The target is a Bro-N domain-containing protein, or possibly one domain of it. Its site is a mostly helical surface flanked by loops, and the binder is an antibody Fv.

Target sequence: MEGQITKAFESTSIRTAWNEEEEEWYFSVVDVVGVLTESIDYQTARNYWKVLKARLKSEGFEPVTNCNQLKMKSADGKMRLTDVANTEQLLRIIQSVPSKKAEPFKMWLAQVGRERIENIAGNQKETSEKN

Starting binder: VH: EVQLVQSGAEVKKPGSSVKVSCKASGGTFRLYTYSWVRQAPGQGLEWMGAIDPLLDTANYAQKFQGRVTITADESTSTAYMELSSLRSEDTAVYYCARLDIFSQSLDYWGQGTLVTVSS VL: NFMLTQPHSVSESPGKTVTISCTRSSGSIGSSFVQWYQQRPGSAPTTVIYEDSKRPSGVPDRFSGSIDSSSNSASLTISGLKTEDEADYYCQSGSIAQQIAVFGGGTKLTVL

The predicted pose of the binder on its target:
Amino acid sequence: MEGQITKAFESTSIRTAWNEEEEEWYFSVVDVVGVLTESIDYQTARNYWKVLKARLKSEGFEPVTNCNQLKMKSADGKMRLTDVANTEQLLRIIQSVPSKKAEPFKMWLAQVGRERIENIAGNQKETSEKN
Amino acid sequence: EVQLVQSGAEVKKPGSSVKVSCKASGGTFRLYTYSWVRQAPGQGLEWMGAIDPLLDTANYAQKFQGRVTITADESTSTAYMELSSLRSEDTAVYYCARLDIFSQSLDYWGQGTLVTVSS
Amino acid sequence: NFMLTQPHSVSESPGKTVTISCTRSSGSIGSSFVQWYQQRPGSAPTTVIYEDSKRPSGVPDRFSGSIDSSSNSASLTISGLKTEDEADYYCQSGSIAQQIAVFGGGTKLTVL
């Protein structure tokens, strides 16, 4: 239990986590790439991300390719380090994936931001300390 | 200025094997997938399989499964296709083509290699 | 997986418009991008349409591509037909995830 929840895009689960310090959602990059490429399984999505990450790095987009890592629960129940990206990083990654799902996904991403829900209230307490 | 240069034409006997090479230049070899596509005389294009050098993984069309082996040598920027148990029906021009899996386009093609299988 | 079916041949006069169809046998045509290749005798294919409707640099705007979900098909349309357009045309689709390419059977375009 690490504050991880899943959110669905067109019946496909995407692992997410709330970052209280930055006050934003982080998304499993492999899950997003799997949706955009309509990958049959997780390994196929991981392979696509590996190639995309290498290509972005070679093009000098290192800030995008230096995604944070969080331990997230995998399908087998084990916690594994997983590349995660915030909304800004995701929009950059989406631009690099020519997918018919790109526009529907951007709309979904906007909706998820409006639904940010219960953990936003927790971050409001952060102002009780001198910042 | 991406170029794919293939090995020369070959004449083979039935039951033998052929290995065609495809040397890539002008790009970063390991970041693209290399497909093999053949065309028998007067016939259409037939996809045989592809390799991703970064992942070191190959996929094959079902028709060729068990007879085709596609490999890549990153140090020489060269992809290879080997077809075994040749038959007269395997007489064709064999093309390599670079697949940009992000655009899904075969954006560069080799010049083709004629393989003739005759008894 | 799936097959792509094209008419064997089409013909039309210079200056006219021709449309070449590409019908997918199973699964949605819209699930993957469709490419179109032109092949002249003795030459390797060249791309005239990618990502359903985009043209590579140097391809005239009289070449266009489209998708029709209701007939589960893609189309290549060539307007202002020129004698130099006489060639074989292939559609291609596939799966990014499986790195599979599927070609249509090809269409011979004759310009009278």

Numbering runs sequentially along each chain, and binder residues are marked heavy or light. At the start, the heavy chain covers the target's helical stretch from Asn47 to Arg55, while the light chain reaches target Thr37 to Ile40, Tyr48, and the loop from Pro98 to Lys100. All structures and outcomes here are computed, and none is confirmed by experiment.

What would you expect from changing heavy tyrosine 32 to glutamate and light aspartate 52 to lysine?

Prediction: Expect much weaker binding. In the starting design, heavy Tyr32 rests against target Arg55, and light Asp52 forms a salt bridge with target Lys100. The mutant cannot be placed reliably. Lysine facing lysine may repel, though losing the aromatic ring could also matter.

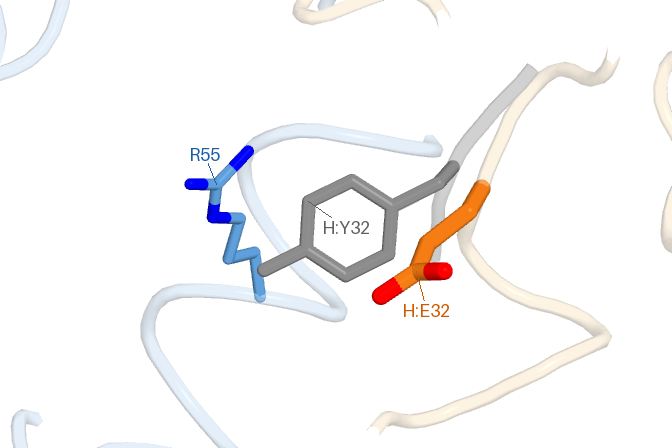
Heavy tyrosine 32 to glutamate, laid onto the earlier pose beside target Arg55, with the old side chain gray, the new one orange and the target blue. The close-ups each come from a single predicted structure, whose polar contacts are dashed; the text follows the consensus of the predictions, so the two can differ.

Relative to the running best, does a mutant with heavy tyrosine 32 to methionine and light serine 32 to asparagine bind more tightly or more loosely?

Prediction: Far more loosely. Methionine lacks the flat ring that meets target Arg55, and the larger asparagine may disturb the backbone hydrogen bond between light Ser32 and target Lys100. Without a dependable pose, both explanations are inferences.

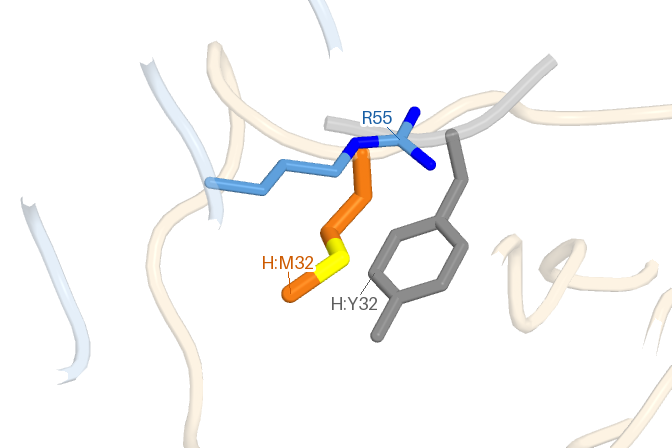
Heavy tyrosine 32 to methionine, beside target Arg55.

If heavy aspartate 100 to asparagine and light isoleucine 96 to leucine went in, would the complex be more or less stable?

Prediction: Less stable. Heavy Asp100 forms a salt bridge with target Arg55, while light Ile96 touches target Thr37 and Tyr48. The new contacts are uncertain, but asparagine keeps roughly the shape of aspartate without its charge, making the lost ion pair a plausible cause.

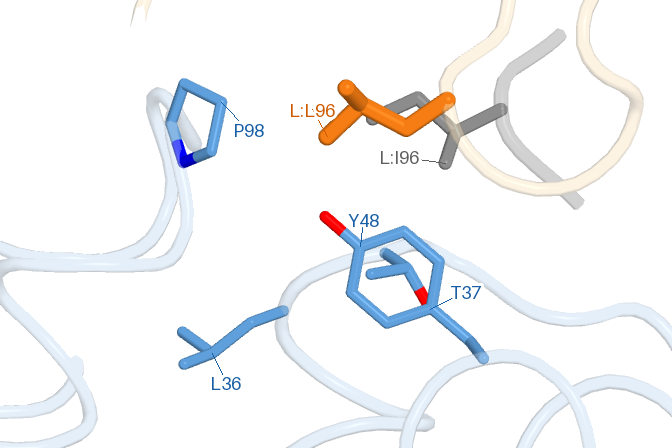
Light isoleucine 96 to leucine, among target Leu36, Thr37, Tyr48 and Pro98.

What would you expect from heavy leucine 54 to tyrosine together with heavy aspartate 100 to glutamate?

Prediction: Much weaker binding, likely. Heavy Leu54 lies against target Val51, where tyrosine may be too bulky. Glutamate preserves the charge that pairs with target Arg55, but its extra length may misalign the bridge. No trustworthy structure emerges to separate these possibilities.

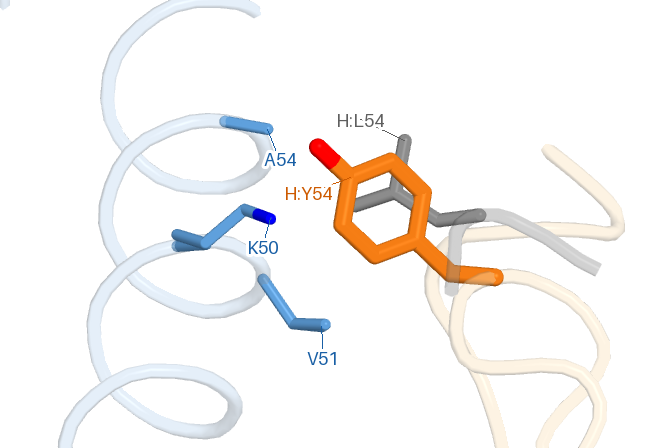
Heavy leucine 54 to tyrosine, near target Lys50, Val51 and Ala54.

Is a mutant with light glycine 30 to alanine and light alanine 97 to lysine a tighter or looser binder than the running best?

Prediction: Far looser. Light Gly30 makes a backbone hydrogen bond to target Lys100, and light Ala97 sits against target Ser39. The mutant's placement is unresolved. Alanine may restrict a backbone shape that glycine allows, and lysine may crowd the target loop.

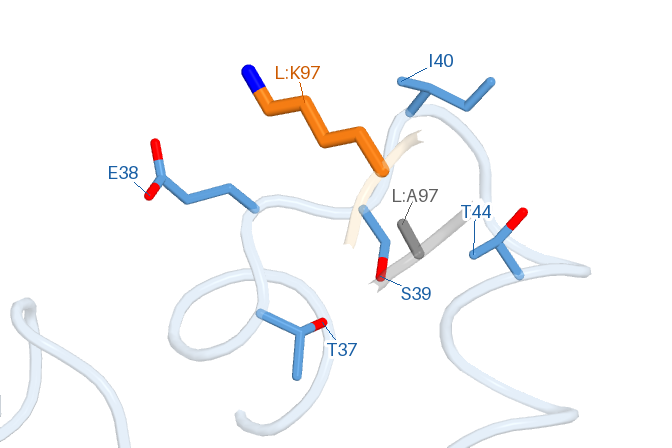
Light alanine 97 to lysine, near target Thr37 to Ile40 and Thr44.

Would heavy leucine 54 to methionine and light serine 32 to arginine make the complex more or less stable?

Prediction: Much less stable. The original residues meet target Val51 and Lys100, respectively, and their replacements cannot be located with confidence. Methionine stays hydrophobic, so a large positive arginine near target Lys100 is the more obvious suspect, although this pair does not isolate it.

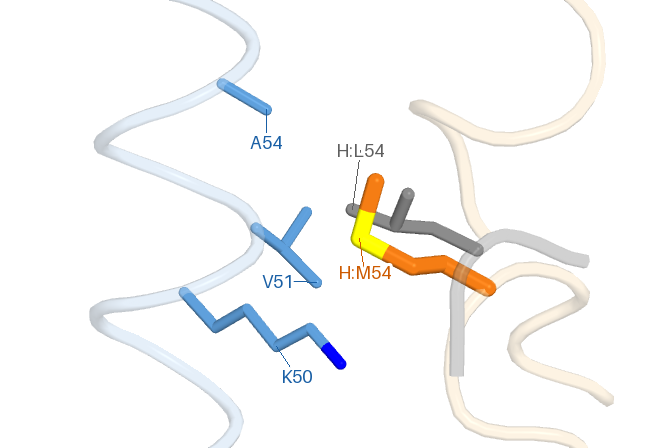
Heavy leucine 54 to methionine, near target Lys50, Val51 and Ala54.

What would you expect from light isoleucine 96 to leucine with light alanine 101 to valine?

Prediction: Stronger binding, probably, and this mutant becomes the running best. Light Leu96 gives up isoleucine's packing against target Thr37 and Tyr48 and only grazes target Thr44. Light residue 101 has no lasting target contact in either form.

The gains lie elsewhere: heavy Ile101 meets target Val51, light Glu51 meets target Pro98, and the backbones of light Ala97 and target Ile40 form a hydrogen bond. Together, the mutations may reshape light CDR3 and adjust how the antibody sits.

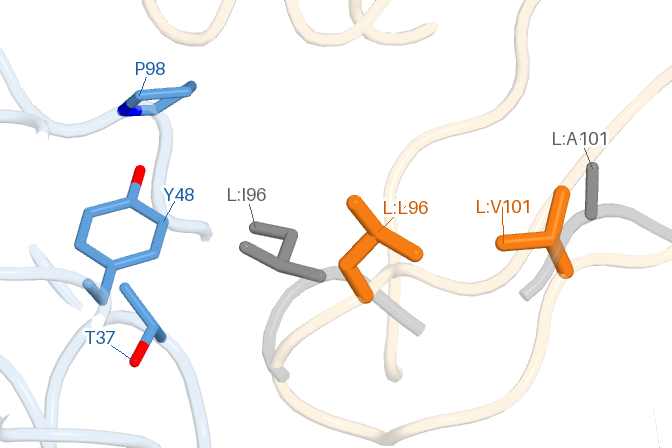
Light isoleucine 96 to leucine and light alanine 101 to valine, with target Thr37, Tyr48 and Pro98.

Against this running best, is binding tighter or looser with light leucine 96 to isoleucine and light glutamine 98 to lysine?

Prediction: Far looser. Beforehand, light Leu96 brushes target Thr44 and light Gln98 lies against target Glu38. Lysine might seem suited to that acidic neighbor, yet the mutant has no reliable pose. The contacts do not explain the loss, and the return to isoleucine may share the blame.

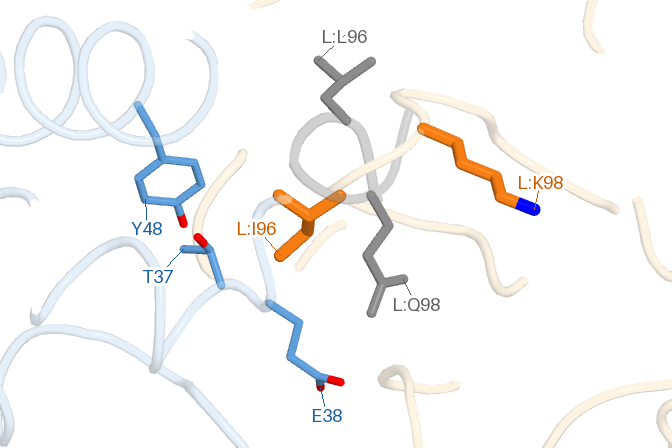
Light leucine 96 to isoleucine and light glutamine 98 to lysine, with target Thr37, Glu38 and Tyr48.

With heavy phenylalanine 102 to glutamate and light phenylalanine 33 to glutamate, is the complex more or less stable?

Prediction: Much less stable. Heavy Phe102 nestles among target Leu52, Arg55, Leu56, Glu59 and Ser96, while light Phe33 covers target Pro98 to Lys100. The new arrangement is uncertain, but charged groups are costly to bury, and nearby positive residues probably cannot repay the lost hydrophobic packing.

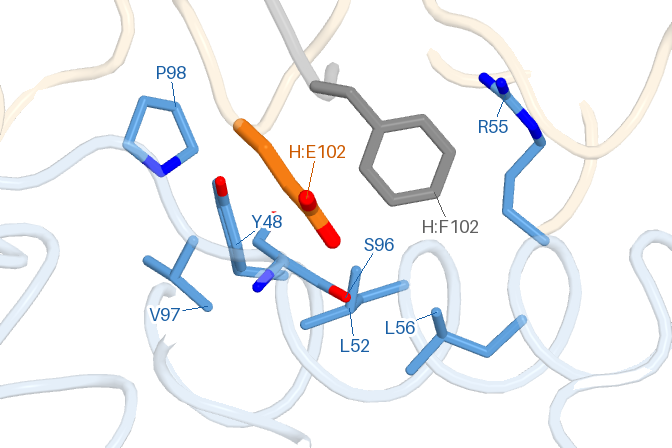
Heavy phenylalanine 102 to glutamate, laid onto the earlier pose among target Leu52, Arg55, Leu56 and Ser96.

What would you expect from light isoleucine 29 to aspartate, light glutamate 51 to valine and light serine 95 to methionine?

Prediction: Expect stronger binding, and all three carry forward. The mutated residues' own contacts do not explain it. Light residue 29 trades a faint touch on target Lys100 for a place near the like-charged target Glu38. Light residue 51 leaves target Pro98, and light residue 95 loses its slight contact with target Thr37.

The benefit may be indirect, since light Ser31 gains a hydrogen bond to target Glu38 and light Leu96 settles against target Thr37 and Pro98. In exchange, light Ala97 loses its contact with target Thr37 and its backbone bond to target Ile40, which light Gln99 also leaves.

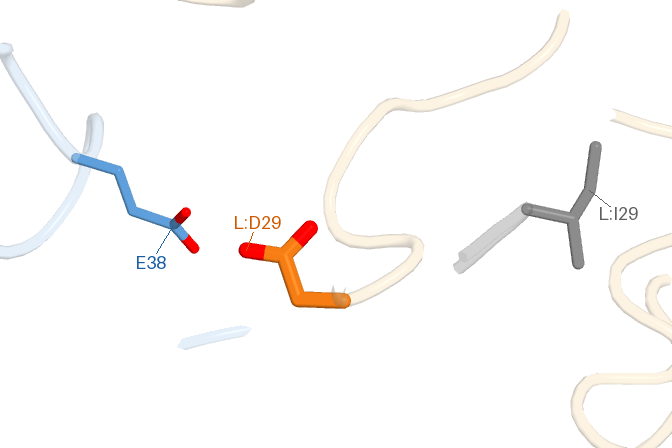
Light isoleucine 29 to aspartate beside target Glu38, with the old binder laid onto the new pose.

Do heavy leucine 54 to tryptophan, light serine 32 to glutamate and light aspartate 52 to tyrosine give a tighter or looser binder than the running best?

Prediction: Far looser. Tyrosine removes the charge that pairs with target Lys100, and glutamate at light position 32, where serine skims that lysine, apparently cannot rescue the mutant. Tryptophan may also overfill leucine's place against target Lys50 and Val51. The pose is too uncertain to tell.

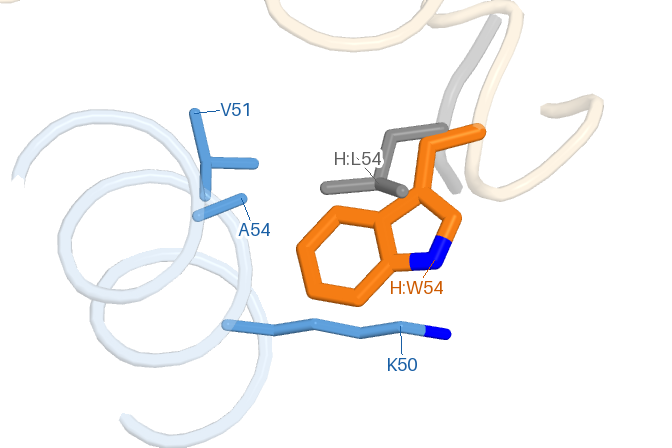
Heavy leucine 54 to tryptophan, laid onto the earlier pose near target Lys50, Val51 and Ala54.

If heavy isoleucine 101 to leucine, heavy phenylalanine 102 to valine and light phenylalanine 33 to methionine went in, would the complex be more or less stable?

Prediction: About equally stable, so the running best stays. Heavy Leu101 keeps target Tyr48, Val51 and Leu52 but loses Arg55, the only target residue that the smaller heavy Val102 still holds. Light Met33 covers the same loop as phenylalanine.

The salt bridge from light Asp52 disappears, as does light Gln98's contact with target Thr44. New contacts may compensate: a backbone hydrogen bond joins light Ser31 to target Lys100, and light Leu96 and Ala97 reach target Ser99 and Thr37, respectively.

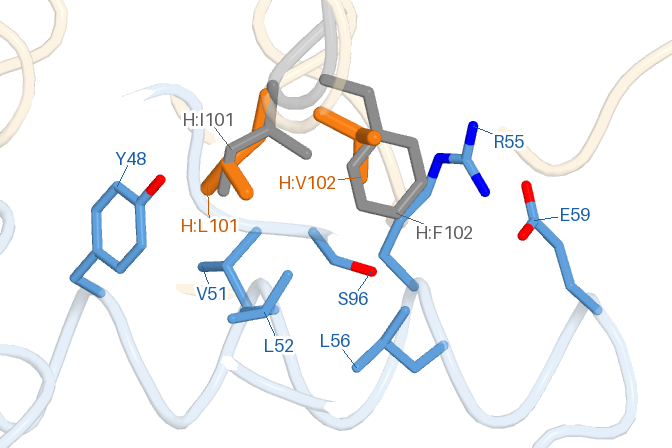
Heavy phenylalanine 102 to valine and heavy isoleucine 101 to leucine, with target Tyr48, Val51, Leu52 and Arg55.

What would you expect from heavy aspartate 52 to threonine and light valine 51 to methionine?

Prediction: Stronger binding, probably, and both join the running best. Light Met51 reaches target Pro98, which the shorter valine does not. Heavy residue 52 only grazes target Val51 before and after, though removing a charge beside that nonpolar side chain may also help. Elsewhere, light Leu96 gains target Tyr48 and heavy Ile101 loses target Arg55.

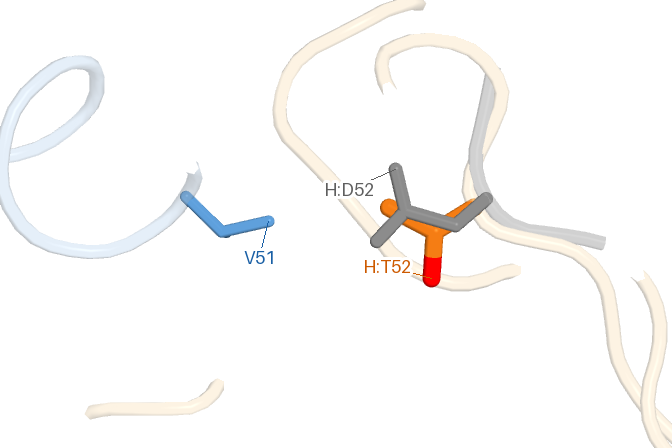
Heavy aspartate 52 to threonine, beside target Val51.

Relative to the running best, is binding tighter or looser with heavy isoleucine 101 to tyrosine, light alanine 97 to leucine and light glutamine 98 to leucine?

Prediction: Far looser. Heavy Tyr101 loses isoleucine's hold on target Val51 and Leu52 and merely skims target Tyr48 and Arg55. Light Leu97 keeps target Tyr48 but loses Ser39, and light Leu98 lets go of target Ile40 and Thr44. Light Asp29 and Ser31 also disengage from target Glu38, and light Leu96 from target Pro98. Added bulk may be unseating several loops at once.

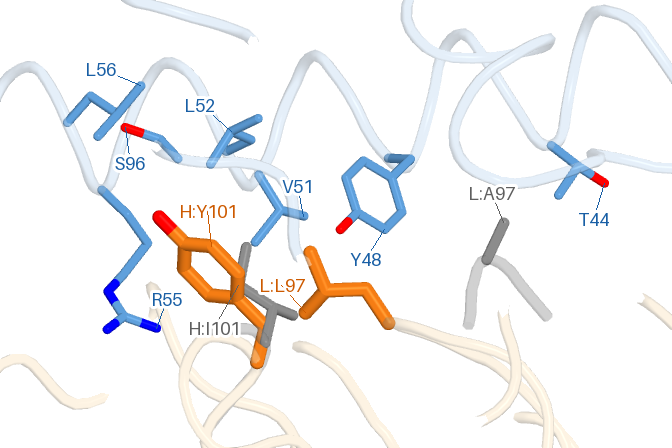
Heavy isoleucine 101 to tyrosine and light alanine 97 to leucine, with target Thr44, Tyr48, Val51, Leu52 and Arg55.

The best design overall differs from the start by heavy Thr52 and light Asp29, Met51, Met95, Leu96 and Val101. It is predicted to bind far better than the start, with a confidently modelled interface.

Final binder: VH: EVQLVQSGAEVKKPGSSVKVSCKASGGTFRLYTYSWVRQAPGQGLEWMGAITPLLDTANYAQKFQGRVTITADESTSTAYMELSSLRSEDTAVYYCARLDIFSQSLDYWGQGTLVTVSS VL: NFMLTQPHSVSESPGKTVTISCTRSSGSDGSSFVQWYQQRPGSAPTTVIYMDSKRPSGVPDRFSGSIDSSSNSASLTISGLKTEDEADYYCQSGMLAQQIVVFGGGTKLTVL

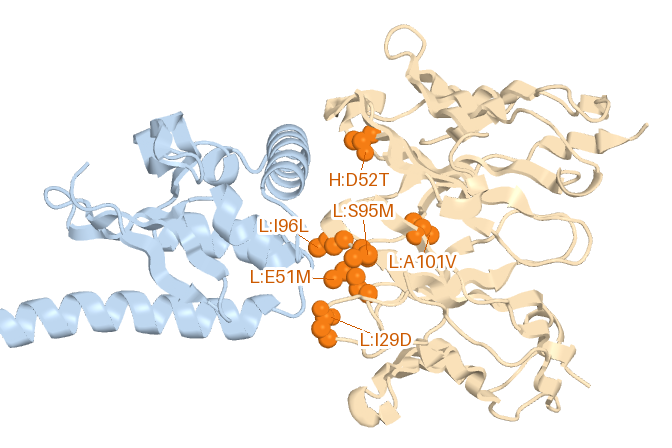
The whole final complex, with the target pale blue, the binder pale orange and side chains that differ from the start as orange spheres.

Along the target helix, the predictions favor moderately sized hydrophobic side chains around target Val51 and Leu52, supplied by heavy Leu54, Leu55 and Ile101, with heavy Tyr32 and the negative heavy Asp100 meeting target Arg55. Heavy position 102 and light position 33 appear to need nonpolar character more than a ring, since valine and methionine are tolerated in one combination.

At the target loops, they favor light Met51 and Leu96 against target Pro98, and light Ser31 bonding to target Glu38. Small light Gly30 and Ser32 and negative light Asp52 suit target Lys100, although one mutant does without that salt bridge. Compact light Ala97 and polar light Gln98 suit the region of target Ser39 and Ile40.

They disfavor large aromatics at heavy positions 54 and 101, a change of charge or length at heavy position 100, acids in the hydrophobic contacts, and positive residues facing target Lys100 or at light positions 97 and 98. Because every mutant combines mutations, each of these preferences remains an inference.